# Fitting a minibinder to a phosphotransferase surface

A phenylalanine juts from a helix of phosphoenolpyruvate--glycerone phosphotransferase from Chloroflexota, with nonpolar and charged side chains nearby. This surface is the target for a 69-residue minibinder. All structures and effects on binding described here come from computation, not laboratory measurement.

Target sequence: MISLLIVSHCHEIAEGVKELAAQMAQGELRIGAVGGIVDEMGKPILGTDATQILAALEELWTPDGVLILVDLGSAVLSTEMALELLPEEKRAGCLISNAPLVEGAVVAAVEASFGRSLVEVNRAAEEACQFPKVPREEM

Starting binder: MRRRRSRNFFSDFPKEFARLRRAYEENEDQVSDEAVSRILRRLKELLFRGPLSEEELEREIDELIEELQ

The predicted pose of the binder on its target:
């Protein structure tokens, strides 16, 4: 079974998305959440940290792979930095998704729960952008 | 003061999803990859469709379970 990693600039967003996705997996799916940093005073602030992402990837890693979901494109940079620090064989098993964060995480959890592969789960998660939230009529 | 009860799909869905997963596991050897793909596509539609009543969700899941059999 693949693992999921949720990366967000906001800690609470990452944990909230993890909670939504976990509802679909009933506790068998490994889901990590990483987000936020601390300033010099120890105050939580918005941001991403490649070291935190790396630690999460090492903890979540399985031979089946890890799908990584991100909130904004700037989180991709921190995630790519973390991937460069992984051993090559583990790095090859990690995939950063182009999926919308919330919808993609929920779809990924459902697909992973059915034993789908990393590539199949990512494809389904990326397709989530095709489901409109608000129906629109053509003119 | 009345609190609006959340018709949260994620509150109602776990029970119905567990029923579907169990039915899939019981029929796994008989279910084609094409059938799995159709069921998962339908589940995605249900996840992102507008509000569903608990009764509507149960009916949709019953239909998917019938497709496994």

That phenylalanine is the target's Phe114, and the binder's first two helices both meet it. Helix 1 also lies against target Met24, while helix 2 runs past target Arg116, Val107 and Phe131. In each round, a script makes one or more substitutions in the running best.

## Round 1: L47M

Problem: Binder Leu47, on helix 2, rests against target Val106. Does L47M loosen the binder's hold?

Solution: No, the predicted hold is about the same, and the starting design remains the running best. Met47 touches target Met24, Val107 and Val110 instead, apparently trading one nonpolar fit for a comparable one.

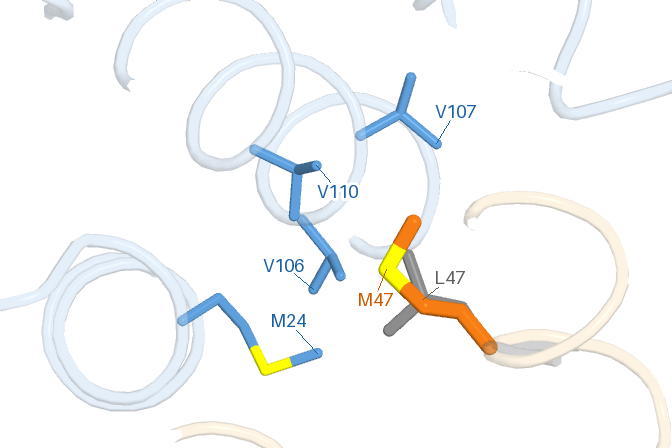
L47M, with the old side chain in gray, the new one in orange, and target Met24, Val106, Val107 and Val110 in blue. The close-ups each come from a single predicted structure, whose polar contacts are dashed; the description keeps to bonds found in a majority of the models.

## Round 2: L40V

Problem: Binder Leu40, on helix 2, sits against target Glu111, Phe114 and Arg116. What is the likely effect of L40V?

Solution: A loss in predicted binding, so leucine stays. The variant cannot be placed reliably on the target, leaving no contacts to interpret. Valine is shorter and less comfortable in a helix, and either could matter.

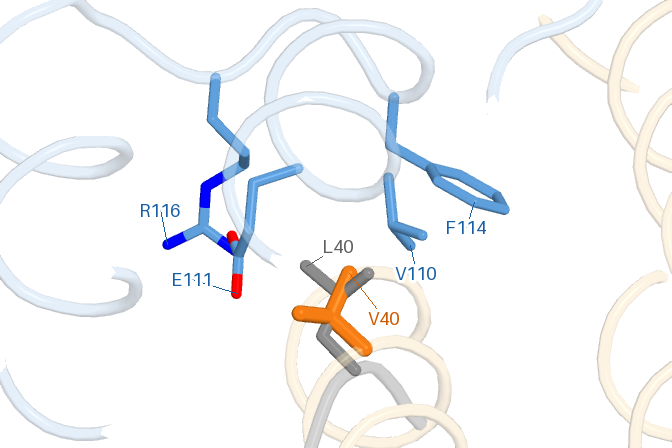
L40V beside target Val110, Glu111, Phe114 and Arg116.

## Round 3: A18L

Problem: Binder Ala18, on helix 1, only grazes target Gln26. Is A18L positive, negative or null for affinity?

Solution: Null, the prediction suggests, and the substitution is dropped. Leucine also just brushes Gln26, so its extra carbons probably find little to cover.

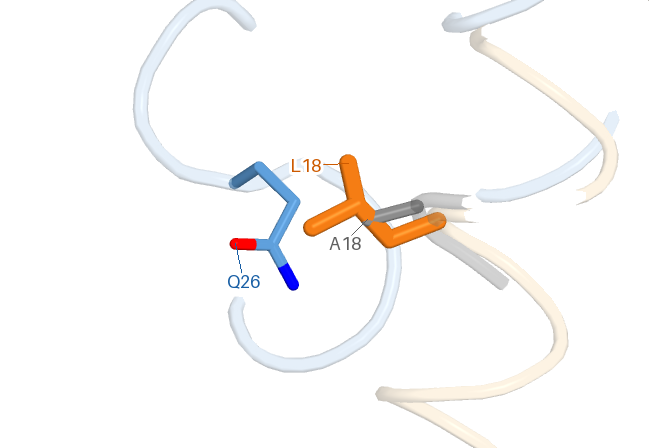
A18L near target Gln26.

## Round 4: F17L and S37D

Problem: Binder Phe17, on helix 1, contacts target Met24, Val110, Ser113 and Phe114, while binder Ser37, on helix 2, scarcely reaches target Arg116. How do F17L and S37D together affect the bound state?

Solution: The modelled bound state is stabilised, and both join the running best. Leu17 keeps target Met24, Val110 and Phe114, and Asp37 forms a salt bridge with Arg116. Binder Arg21 now leans on target Ser113, hydrogen bonding to it and to the backbone of Met24. The smaller leucine may make room for Arg21, but neither substitution can be credited alone.

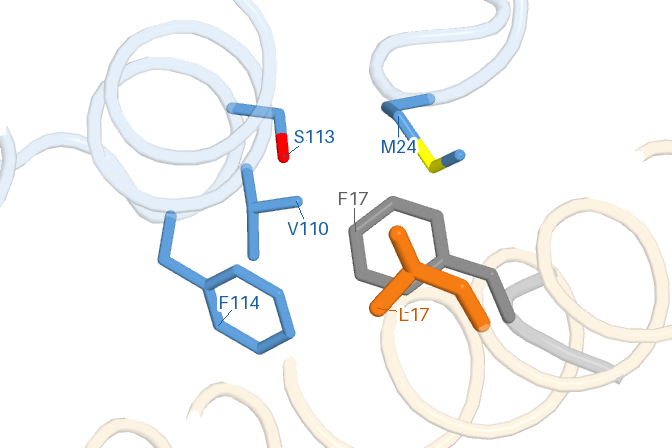
F17L among target Met24, Val110, Ser113 and Phe114.

## Round 5: F48S

Problem: Binder Phe48, on helix 2, nestles among target Glu103, Val107, Ala128 and Phe131. Does F48S weaken the hold?

Solution: Yes, the predicted hold is reduced, and Phe48 is kept. Serine reaches only Phe131. A small polar group probably leaves bare much of the surface that the ring covers.

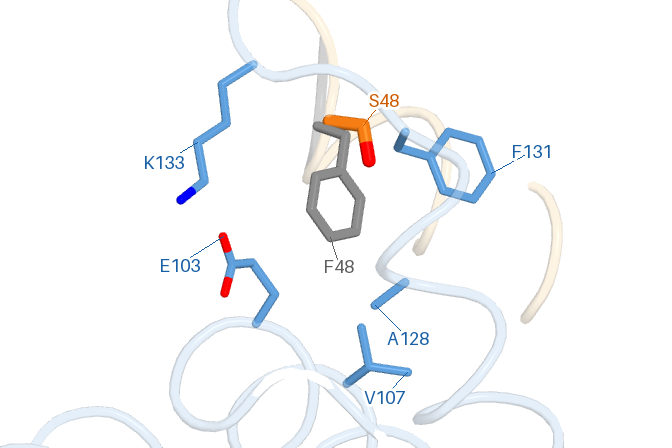
F48S with target Glu103, Val107, Ala128, Phe131 and Lys133.

## Round 6: P14A

Problem: In the running best, Pro14 on binder helix 1 touches target Gln23 and Met24. What should we expect from P14A?

Solution: A gain in computed binding, so P14A is carried forward. Ala14 gives up Met24 but stays against Gln23, and its backbone hydrogen bonds to target Gln26. Removing proline's rigid ring may let the helix settle into a better position.

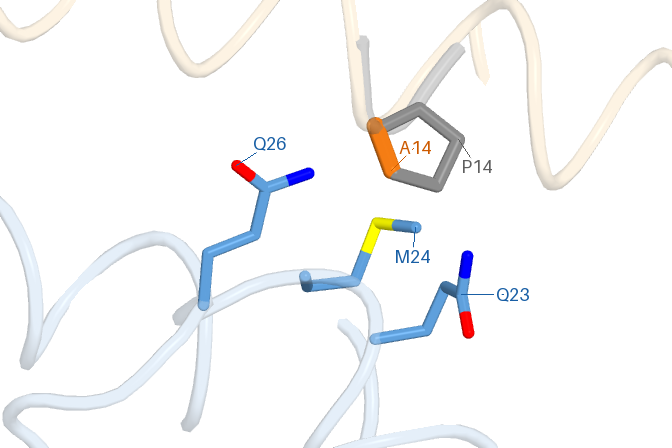
P14A beside target Gln23, Met24 and Gln26.

## Round 7: L40F

Problem: Binder Leu40 lies against target Glu111, Phe114 and Arg116. Would you rate L40F as positive, negative or null for affinity?

Solution: Most likely null, by prediction, so Leu40 remains. The ring keeps the same partners. Binder Arg41, Lys44 and Phe48 gain contacts with target Phe131, Glu111 and Lys133 respectively, while binder Val36 loses Arg116 and binder Leu43 loses Phe114. The gains and losses may cancel.

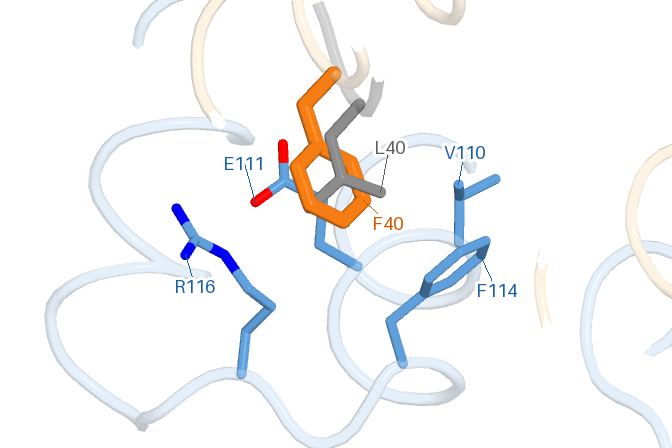
L40F with target Val110, Glu111, Phe114 and Arg116.

## Round 8: L17M

Problem: Binder Leu17 fits between target Met24, Val110 and Phe114. What does L17M do to the bound state?

Solution: The modelled complex is destabilised, and Leu17 stays. Methionine keeps Val110 and Phe114 but misses Met24, and binder Glu45 parts from target Phe131. Leucine's branched tip may fill this space better than a flexible, unbranched chain.

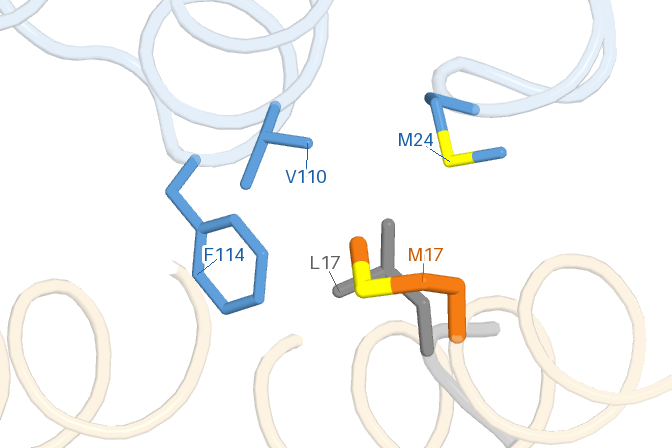
L17M among target Met24, Val110 and Phe114.

## Round 9: L43A

Problem: Binder Leu43, on helix 2, touches target Phe114. Does L43A reduce the binder's grip?

Solution: No, the predicted grip becomes firmer, and L43A enters the running best. Ala43 makes no lasting target contact. Binder Lys44 switches its salt bridge from target Glu127 to Glu111, while binder Phe10 and Phe48 lose target Val106 and Ala128 respectively. Less bulk may ease the fit around Phe114, though the contacts do not clearly explain the gain.

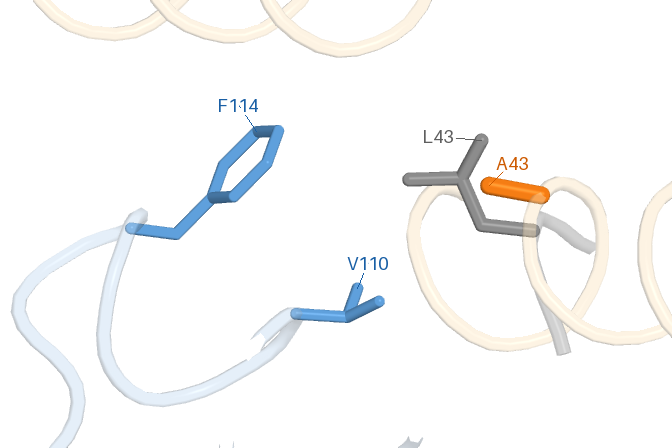
L43A near target Val110 and Phe114.

## Round 10: L40M

Problem: Binder Leu40 still meets target Glu111, Phe114 and Arg116. What is the likely result of L40M?

Solution: Binding is predicted to fall, so the running best stands. Met40 keeps Glu111 and Phe114 but exchanges Arg116 for target Val110. Methionine is more flexible than leucine or phenylalanine and may cost more to hold in place.

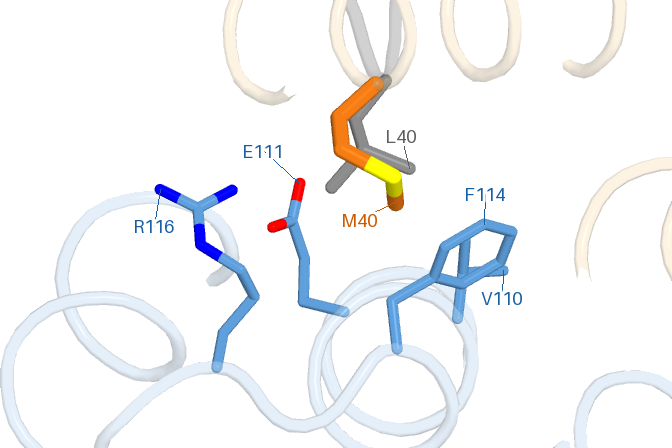
L40M beside target Val110, Glu111, Phe114 and Arg116.

## Round 11: S11K and D37S

Problem: Binder Ser11, on helix 1, skims target Gln23, and binder Asp37 pairs with target Arg116. Are S11K and D37S together positive, negative or null?

Solution: Null for expected affinity, and neither is kept. Lys11 finds no stable partner on the target, while Ser37 hydrogen bonds to Arg116. That bond may stand in for the salt bridge, although the paired substitutions could mask each other.

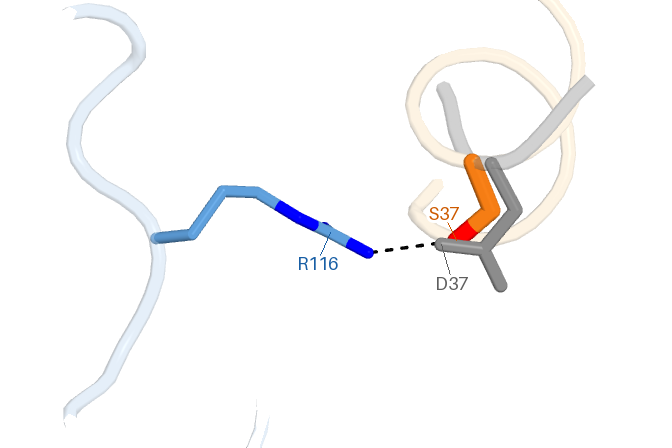
D37S next to target Arg116.

## Round 12: L40Y

Problem: Binder Leu40 has target Glu111, Phe114 and Arg116 as its neighbours. How does the bound state respond to L40Y?

Solution: It is predicted to be greatly destabilised, and the substitution is discarded. No trustworthy bound arrangement emerges. Since phenylalanine is tolerated in round 7, tyrosine's hydroxyl may be crowded or buried without a partner, though the binder has also acquired L43A since then.

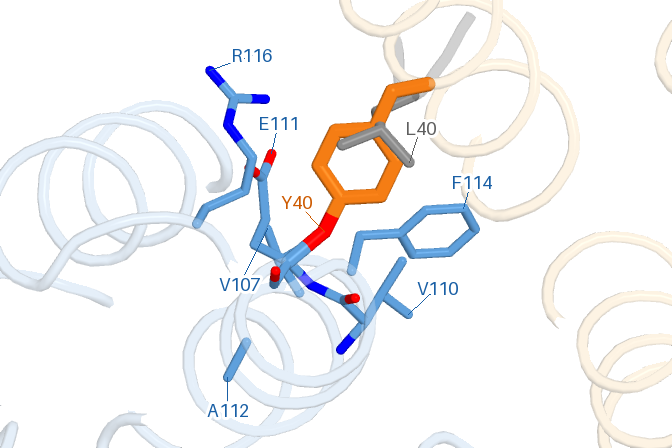
L40Y with target Val107, Val110, Glu111, Ala112, Phe114 and Arg116.

## Round 13: L20G

Problem: The binder's Leu20, on helix 1, presses against target Phe114. Does L20G loosen the hold?

Solution: Yes, the computed hold is far weaker, so leucine stays. Gly20 has no persistent contact with the target. Glycine both removes the side chain and makes a helix less stable, so the damage probably involves packing and folding alike.

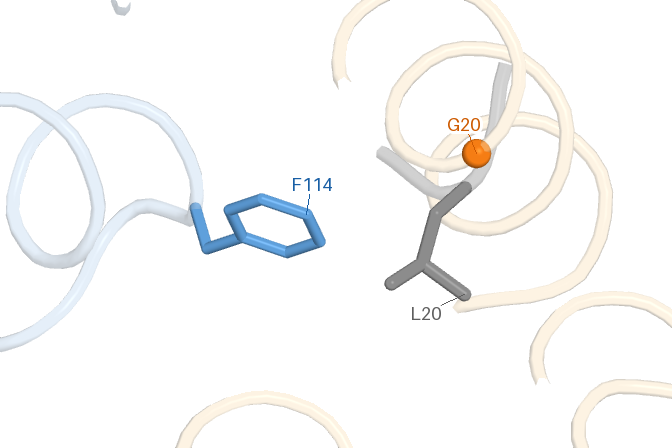
L20G beside target Phe114.

## Round 14: I39V

Problem: Binder Ile39, on helix 2, has no regular contact with the target. What effect is I39V likely to have?

Solution: No real change in predicted binding, and Ile39 is retained. Valine also stays clear of the target, which may be why the trim matters little. Elsewhere, binder Phe48 picks up target Lys133.

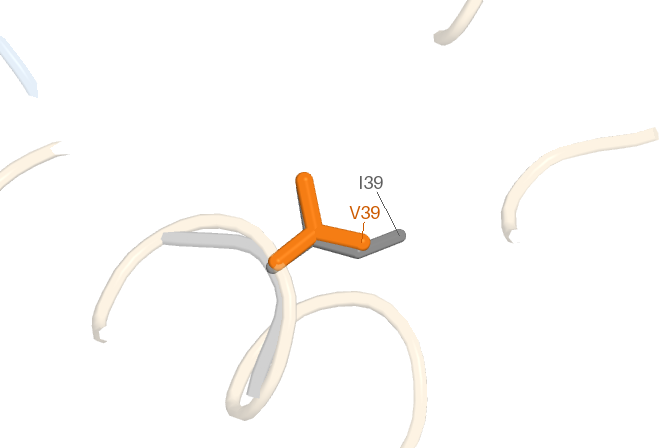
I39V, with no target residue close enough to be drawn.

## Round 15: V36L

Problem: Binder Val36, on helix 2, rests on target Arg116. Is V36L positive, negative or null for affinity?

Solution: Positive, as predicted, and this becomes the running best. Leu36 keeps Arg116 and also reaches target Phe114. Binder Phe48 gains target Lys133, but that contact also appears in neutral rounds, so leucine's longer reach and greater liking for helices are more plausible causes.

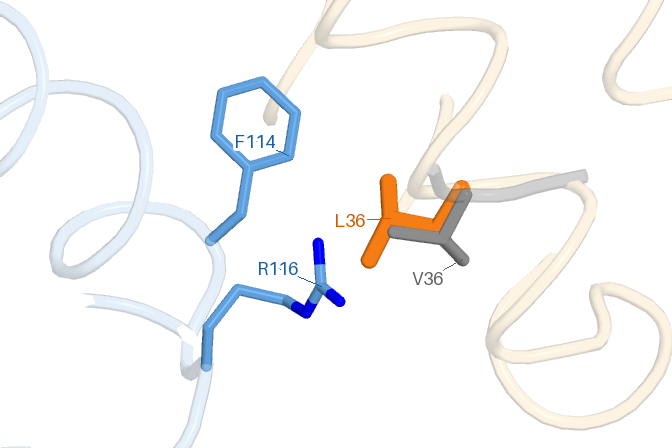
V36L with target Phe114 and Arg116.

## Round 16: S11N

Problem: Binder Ser11 makes only glancing contact with target Gln23. How would you describe the impact of S11N on the bound state?

Solution: Its modelled stability is essentially unaltered, and Ser11 stays. Asn11 hydrogen bonds to Gln23, but such a bond may only replace those that both side chains make with water.

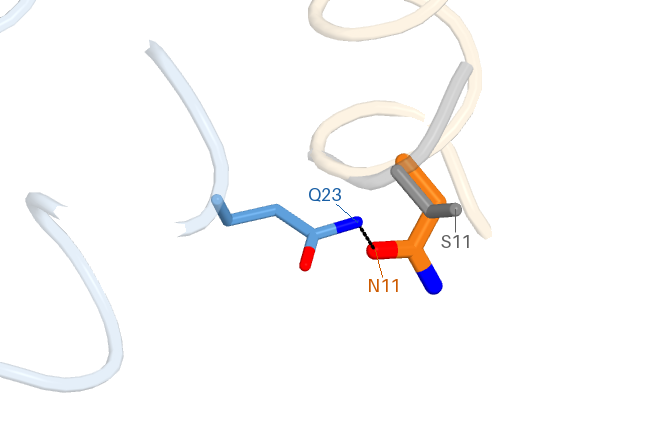
S11N near target Gln23.

## What this target wants

The overall best design comes from round 15 and carries P14A, F17L, V36L, S37D and L43A. It is predicted to bind far better than the start, with a confidently modelled interface.

Final binder: MRRRRSRNFFSDFAKELARLRRAYEENEDQVSDEALDRILRRAKELLFRGPLSEEELEREIDELIEELQ

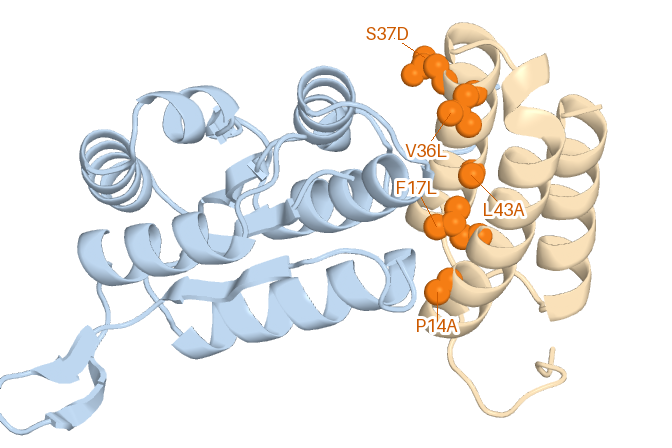
The whole final complex, with the target in pale blue, the binder in pale orange and the side chains that differ from the start as orange spheres.

The predictions favor a nonpolar collar around target Phe114, built from binder Leu17, Leu20, Tyr24, Leu36 and Leu40. Shape appears to matter: leucine beats methionine at binder positions 17 and 40, and valine at 36 and 40. Of the replacements tried at 40, only phenylalanine matches it. At binder position 43, a small alanine is preferred to leucine.

Aromatic rings extend the interface, with binder Phe10 and Phe13 on target Met24, and binder Phe48 on target Val107 and Phe131. Polar contacts complete it. Binder Arg21 hydrogen bonds to target Ser113, and binder Asp37, Arg41 and Lys44 form salt bridges with target Arg116, Glu127 and Glu111 respectively, though no round isolates their value.

On the binder, the predictions argue against proline at 14, serine at 48, and above all glycine at 20 or tyrosine at 40. The substitutions tried at 11, 18, 39 and 47 make little computed difference.